Interviewer: The target here is a DUF1844 domain-containing protein, and its binding site poses a mixed problem. Helices offer tyrosine and other greasy surface beside serines, a threonine and a lysine, while a neighbouring loop adds proline, methionine and an aspartate. A small binder has to cover the greasy parts without leaving the polar and charged ones unsatisfied. These are the two chains at the outset.

Target sequence: MSQEPSTKDEQLFIYLVGTFQSSAWVALGKAKNPMTDKIERNLDQASFYIDLLDMMQTKMKGNLTEYEEQVLINAVSDLKLNYIEEKKKPDESSEPEQETKQSSEDKSGEEE
Starting binder: SAFNEFLEQLLFDAFIAAQNLRRMQEAGIDNKELIQFSKDFIYFVIDYVEEVAEDPTLIKYQKKLKRELEEYEAQN

Designer: The starting binder is a bundle of three helices. Helix 1 supplies most of the contact: its Phe12, Phe15 and Ile16 lie against the target, around Ser23, Val26 and the loop from Asn33 to Met35. Helix 2 faces target Tyr15, and helix 3 brings Tyr61 and Lys64 to the loop. Keep in mind that the structures and the verdicts on binding are all computed; none of this is measured.

Interviewer: The first trial is S38R. Binder Ser38 sits on helix 2 and hydrogen-bonds to target Tyr15. How does the substitution look for binding?

Designer: Unremarkable; predicted binding is about the same, so the starting design remains the parent. Arg38 gives up the hydrogen bond and lies against Tyr15 instead. Perhaps the new contact only makes up for the lost one, since arginine brings a charge to an aromatic neighbour.

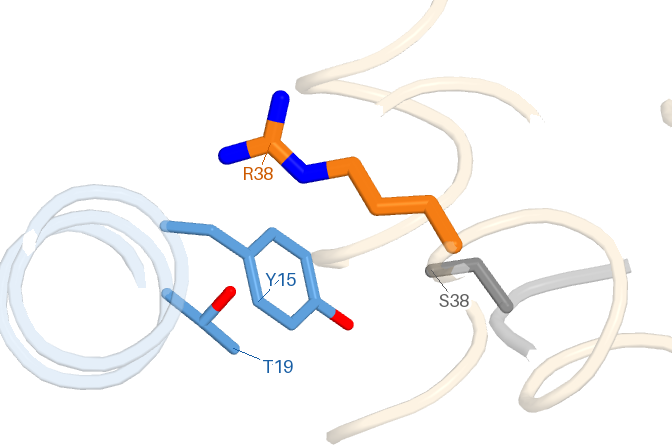
S38R, with the old side chain in gray, the new one in orange and target residues Tyr15 and Thr19 in blue. Throughout, dashed lines are the polar contacts of just the one model drawn; the description keeps to bonds found in a majority of the models.

Interviewer: The next trial puts a greasy side chain at the same place: S38I. Would you keep that variant or drop it?

Designer: Keep it; binding is predicted to improve, and S38I becomes the parent. Ile38 also trades the hydrogen bond for packing against target Tyr15, but it is uncharged and hydrophobic, which probably suits the tyrosine ring better than serine or arginine does. The gain comes even though binder Glu8 loses its contact with target Met35, and Tyr61 its contact with Thr36.

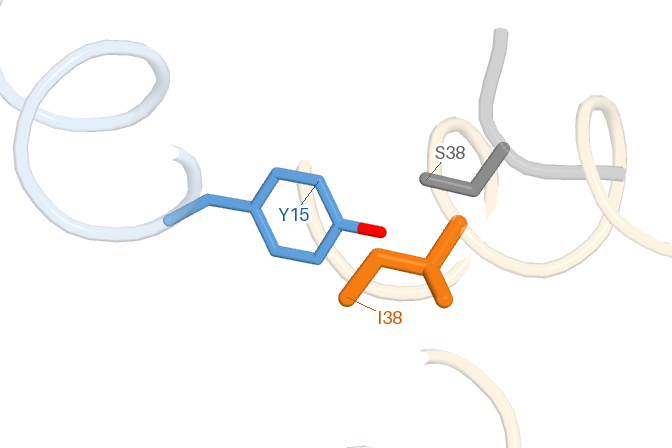
S38I beside target Tyr15.

Interviewer: Now helix 1, where binder Phe15 lies against target Pro34 and Met35. The trial is F15L. Does it make the association less stable?

Designer: Yes, much less stable by prediction, and the parent stays. The model finds no trustworthy placement for the variant, so there are no new contacts to read. Leucine is still hydrophobic but smaller and not aromatic, so the likely inference is that this spot needs the phenylalanine ring.

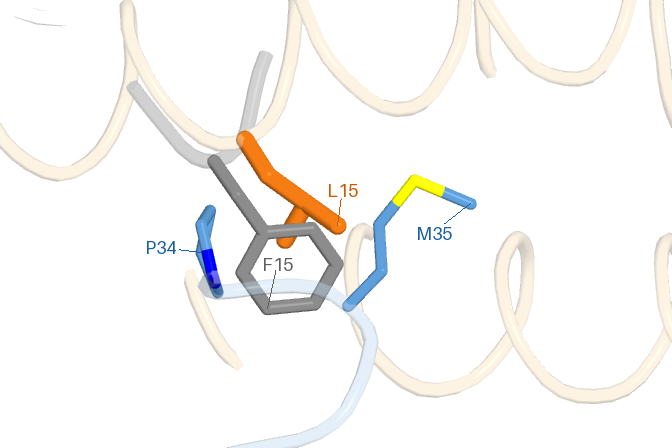
F15L near target Pro34 and Met35.

Interviewer: Binder Glu33, on helix 2, forms a salt bridge with target Lys8. Can the E33L variant out-bind the parent?

Designer: No, it is predicted to fall short, so the parent is unchanged. Leu33 has no lasting contact with the target, and nearby Phe37 loses its packing on target Leu12. A few contacts appear elsewhere, including Asn31 against Gln11, but they don't rescue it. Leucine cannot pair with a lysine's charge, which plausibly accounts for the loss.

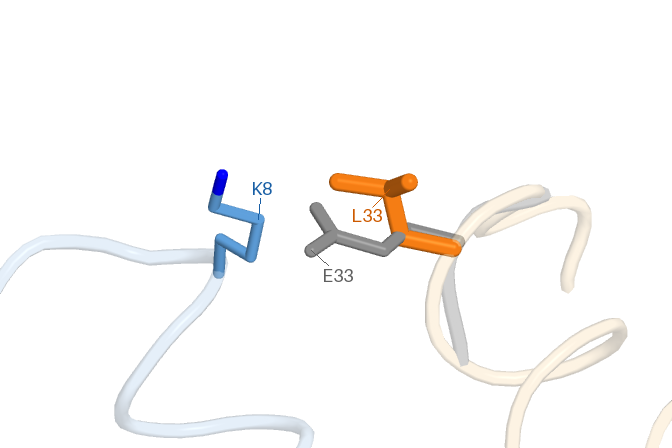
E33L near target Lys8.

Interviewer: Back on helix 1, binder Arg23 only grazes target Ser22 in the parent. If you check R23L, does it give the target a stronger partner?

Designer: An equivalent one, according to the prediction, and the parent stays. Leu23 makes no steady contact, but Arg23 has little to lose. Other polar contacts appear along helix 1, such as Gln9 with target Gln45 and Asp13 with target Tyr49, without shifting the overall result.

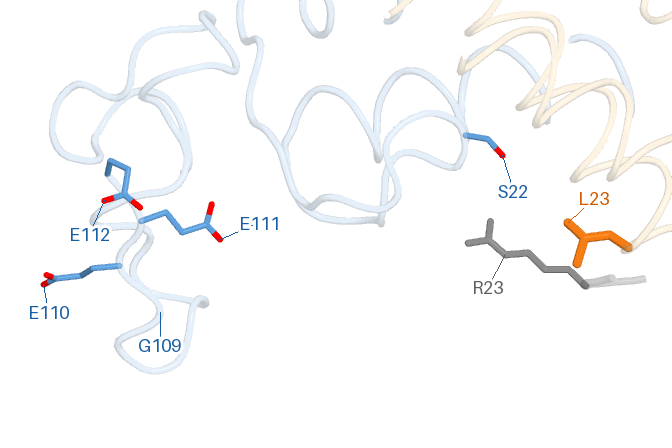
R23L, drawn with target Ser22 and the tail residues Gly109 to Glu112.

Interviewer: This trial combines three substitutions, L11W/Y61V/K64M. In the parent, binder Leu11 hardly meets target Met35, Tyr61 lies against that same methionine, and Lys64 bonds to the loop backbone at Pro34 and Met35 and pairs with Asp37. Is the set tolerated without loss of affinity?

Designer: No, a large loss of affinity is predicted, and the parent stays. None of the three new side chains has a placement the model trusts. Methionine has no charge to offer Asp37, so K64M may contribute, but the trial cannot separate it from the other two.

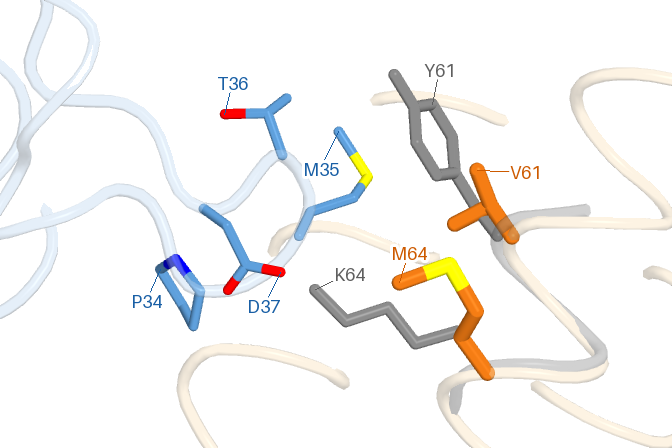
K64M and Y61V near target Pro34, Met35, Thr36 and Asp37.

Interviewer: Another triple: Q9R/F15W/F37T. Binder Gln9 hydrogen-bonds to target Tyr49, Phe15 covers Pro34 and Met35, and Phe37 on helix 2 lies against Leu12 and Tyr15. How does it look for binding?

Designer: Poor; binding is predicted to deteriorate badly, and the parent holds. Again no reliable pose emerges. F37T removes a large greasy ring and F15W puts a bulkier one in place of phenylalanine, and either could hurt, but the blame can't be divided.

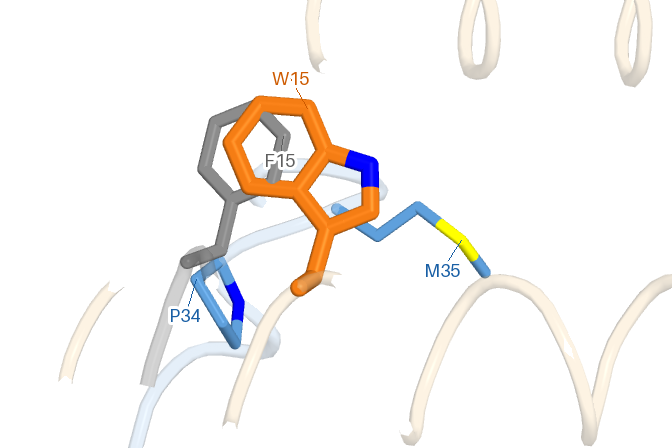
F15W near target Pro34 and Met35.

Interviewer: We return to binder position 33, this time keeping a polar side chain: E33Q. Keep it or drop it?

Designer: Drop it; binding is expected to suffer, though not drastically. Gln33 still rests against target Lys8, but the salt bridge is gone. Glutamine is close to glutamate in size and lacks its charge, so the charge itself seems to matter here. The S38I design is still the parent.

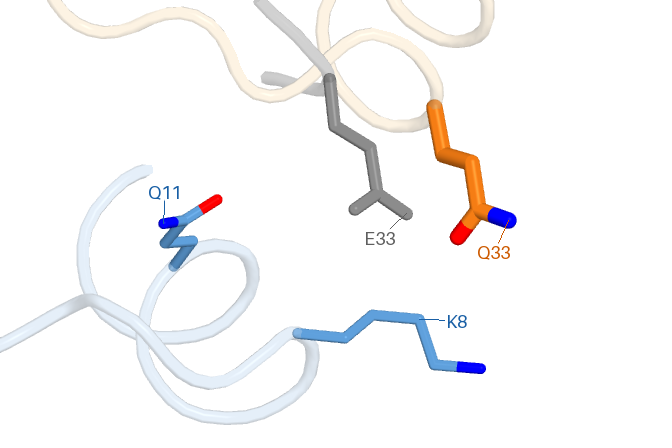
E33Q near target Lys8 and Gln11.

Interviewer: Binder Asn20 is on helix 1 and hydrogen-bonds to target Ser22. Does N20Y make the association less stable?

Designer: No, the association is predicted to become far more stable, and N20Y joins S38I in the new parent. Tyr20 drops the bond to Ser22 and packs against target Tyr15. A broad aromatic side chain probably covers that tyrosine better than a small polar one. Phe37 loses its contact with Leu12 along the way, while Tyr61 gains one with Thr36.

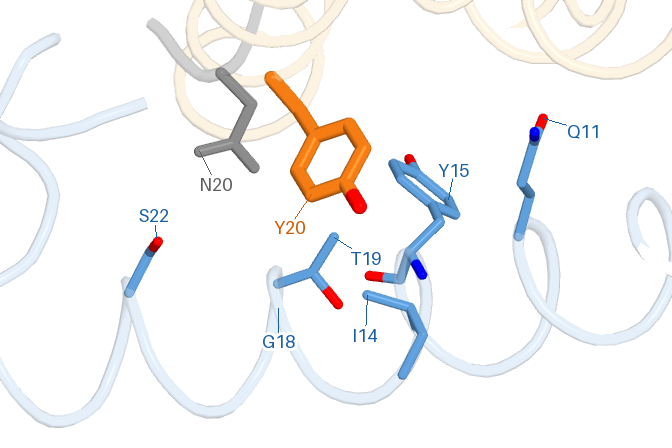
N20Y among target residues Gln11, Ile14, Tyr15, Gly18, Thr19 and Ser22.

Interviewer: Three together again, F15K/Y20F/N31L. Binder Phe15 and Tyr20 hold the contacts you've described, and Asn31, in the loop after helix 1, hydrogen-bonds to target Gln11. Can this variant out-bind the parent?

Designer: No, it falls far short in the prediction, and the parent stays. The model can't place the variant with any confidence. F15K sets a charged chain where a ring met proline and methionine, a plausible source of trouble. Whether Y20F or N31L does harm remains unknown.

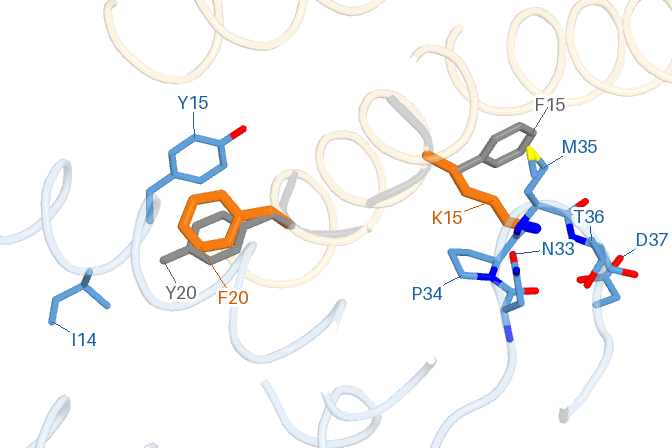
Y20F and F15K, with target residues including Tyr15, Pro34 and Met35.

Interviewer: Next is F15L/L34H/F37W. On helix 2, binder Leu34 touches target Gln11, Leu12 and Tyr15, and Phe37 touches Tyr15. Could you check whether this gives the target a stronger partner?

Designer: A much weaker one, the prediction says, so the parent is kept. No dependable pose is found. F15L already fares very badly by itself in the earlier parent, which may be enough to explain this. The trial therefore says little about L34H or F37W.

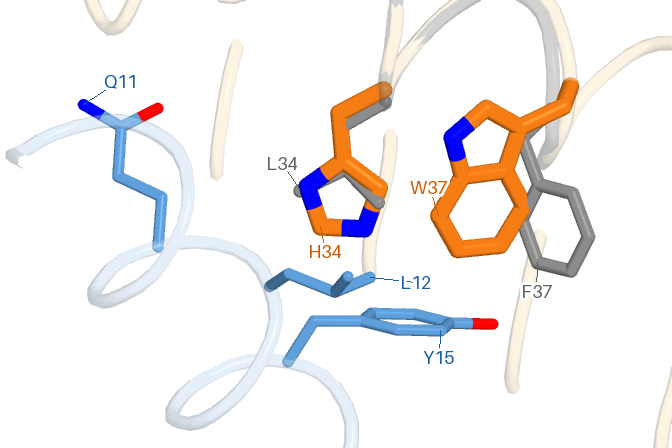
L34H and F37W near target Gln11, Leu12 and Tyr15.

Interviewer: Binder Lys64, on helix 3, now gets a trial to itself: K64Q. Is it tolerated without loss of affinity?

Designer: No, much affinity is lost in the prediction, and the parent doesn't change. The binder settles in a different pose, and Gln64 has no steady contact with the target. Glutamine is polar but uncharged, so it can't replace the salt bridge to Asp37. That loss probably matters, though the shifted pose makes a contact-by-contact account unsafe.

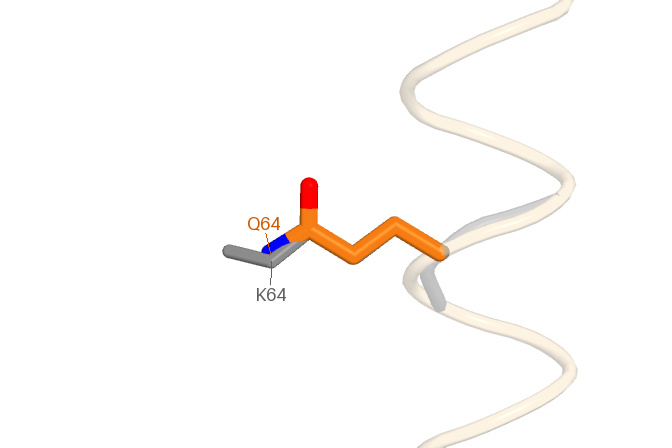
K64Q, with no target residue close enough to be drawn.

Interviewer: Binder Phe12, in the middle of helix 1's contact surface, touches target Ser23, Val26, Asn33 and Met35. How does F12I look for binding?

Designer: Poor; binding is predicted to weaken greatly, and the parent stays. Ile12 keeps only Met35. Ile16 also loses Pro34, and Lys64 its hydrogen bond to Pro34's backbone. The smaller, non-aromatic side chain presumably can't span what phenylalanine spans.

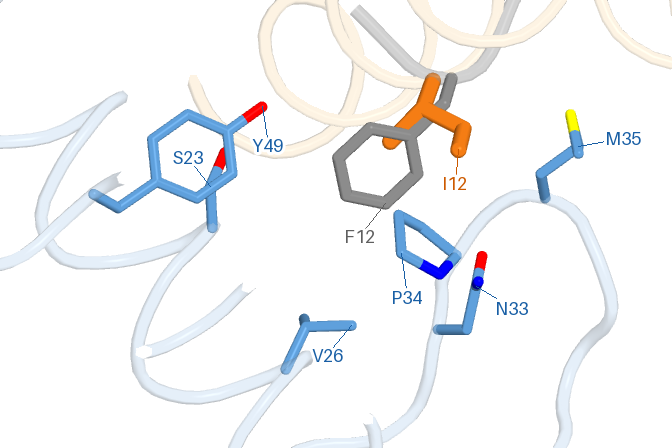
F12I near target Ser23, Val26, Asn33, Pro34, Met35 and Tyr49.

Interviewer: And F12V, smaller still? Keep or drop?

Designer: Drop it; predicted binding suffers heavily, and the parent is the same as before. This time there's no confident placement at all. Valine is hydrophobic too, so together with F12I this suggests that greasiness alone isn't enough at position 12.

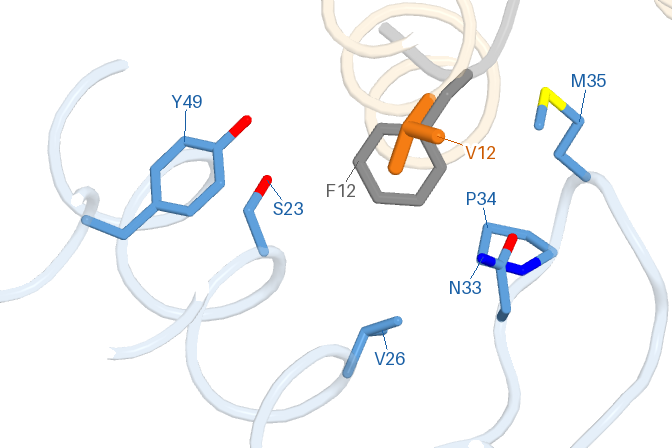
F12V near target Ser23, Val26, Asn33, Pro34, Met35 and Tyr49.

Interviewer: Its neighbour, binder Asp13, has no steady contact with the target in the parent. Does D13F make the association less stable?

Designer: No, the association is predicted to be more stable, and D13F is carried into the parent. Phe13 packs on target Thr19 and Tyr49, where the aspartate did little. An aromatic ring is a natural companion for Tyr49, which is the likely reason.

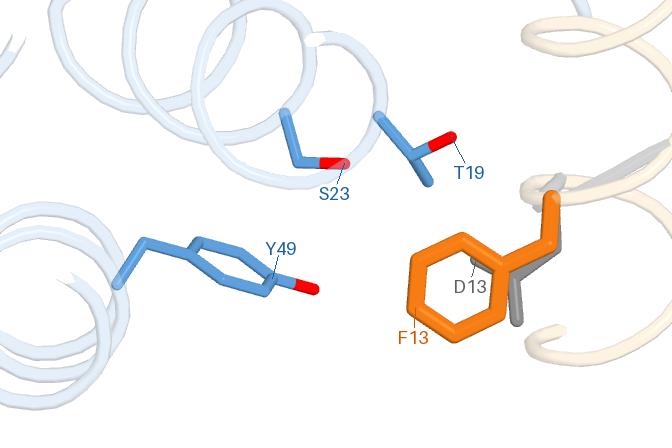
D13F near target Thr19, Ser23 and Tyr49.

Interviewer: The same position then takes a positive charge, F13K. Can that variant out-bind the parent?

Designer: No, it falls far short by prediction, and the parent keeps Phe13. Lys13 does hydrogen-bond to target Tyr49, but the packing on Thr19 and Tyr49 disappears, and so does Gln9's bond to Tyr49. New contacts from Tyr20 and Leu34 don't compensate. One hydrogen bond seems a poor substitute for the ring's coverage.

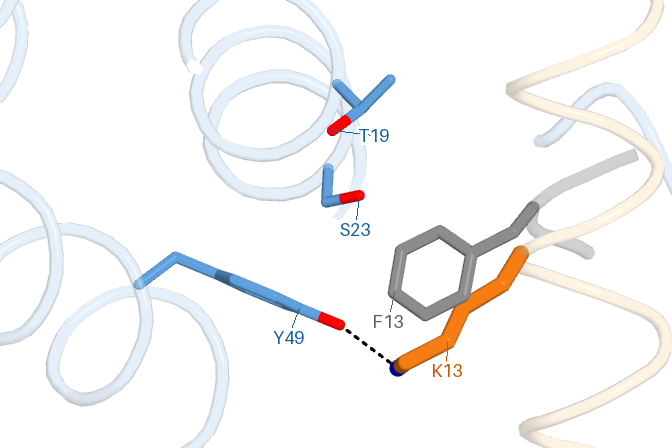
F13K near target Thr19, Ser23 and Tyr49.

Interviewer: Now N4V/F13W/L34V. Binder Asn4, early in helix 1, has no steady target contact; Phe13 is as you've just described; Leu34 lies against target Tyr15. Does the trio make a stronger partner than the parent?

Designer: Yes, a stronger partner by prediction, and all three substitutions enter the parent. Trp13 hydrogen-bonds to target Tyr49, Val34 moves its contact to Leu12, and Val4 still touches nothing steadily. Ala17 gains packing on Tyr15, and Glu33 on Lys8, while Glu8 loses Met35. Tryptophan keeps an aromatic ring at position 13, which fits the pattern there, but the gain belongs to the set.

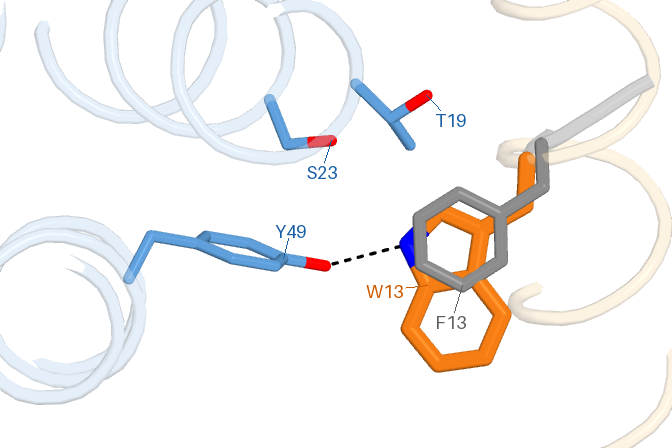
F13W near target Thr19, Ser23 and Tyr49.

Interviewer: Binder Glu8, near the start of helix 1, has only a marginal contact with target Met35. Is E8T tolerated without loss of affinity?

Designer: Yes, tolerated, with predicted affinity about unchanged, so the parent stands. Thr8 meets Met35 as faintly as the glutamate did, which leaves little for the substitution to alter.

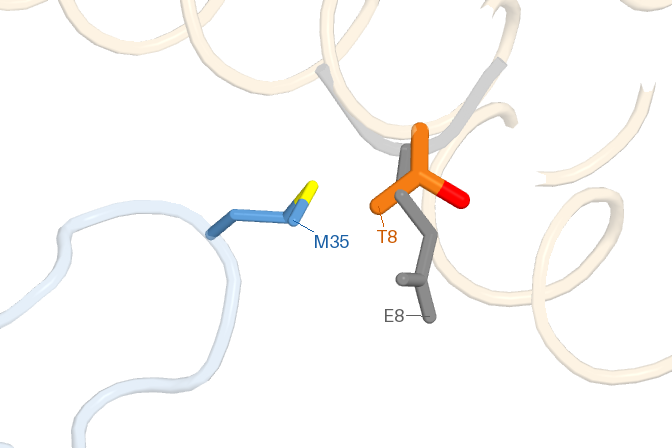
E8T near target Met35.

Interviewer: So which design ends up on top?

Designer: The one that comes out of the N4V/F13W/L34V trial. Relative to the start it carries N4V/D13W/N20Y/L34V/S38I, and it is predicted to bind far better, with a confidently modelled interface.

Final design: SAFVEFLEQLLFWAFIAAQYLRRMQEAGIDNKEVIQFIKDFIYFVIDYVEEVAEDPTLIKYQKKLKRELEEYEAQN

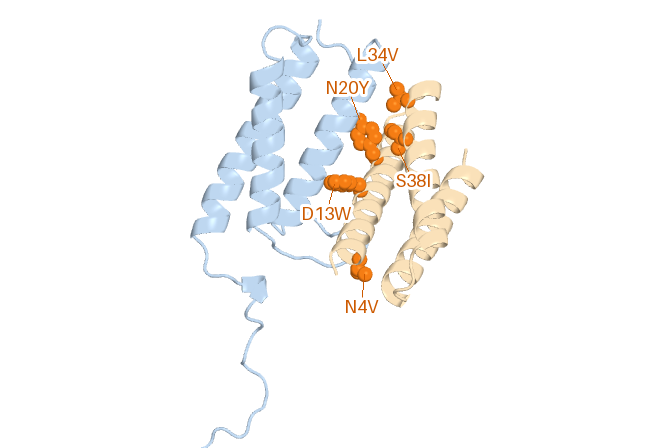
The whole final complex, with the target in pale blue, the binder in pale orange and the side chains that differ from the start as orange spheres.

Interviewer: What, then, does this target want from a binder?

Designer: The predictions favor aromatic rings along helix 1. Phe12 should stay: isoleucine and valine both fail badly there. Phe15 should stay over target Pro34 and Met35: leucine alone is very costly, and the trials with tryptophan or lysine there also fail, though in company. Position 13 favors phenylalanine, and probably tryptophan, beside target Tyr49; lysine is one to avoid.

Around target Tyr15, the predictions favor tyrosine at binder position 20 and isoleucine at 38, where arginine gains nothing over serine. Charges matter at two places. Glu33 answers target Lys8, and both leucine and glutamine weaken it. Lys64 answers target Asp37 and the loop backbone, and losing it to glutamine is very costly.

Positions 8 and 23 look forgiving in the single changes tried. Positions 9, 11, 31, 37 and 61 change only within failing groups, and 4 and 34 only in groups, so their own preferences remain open. In short, the predictions favor keeping broad rings on the greasy surface and matched charges at its edges, and avoiding trades of either for something merely similar in size or greasiness.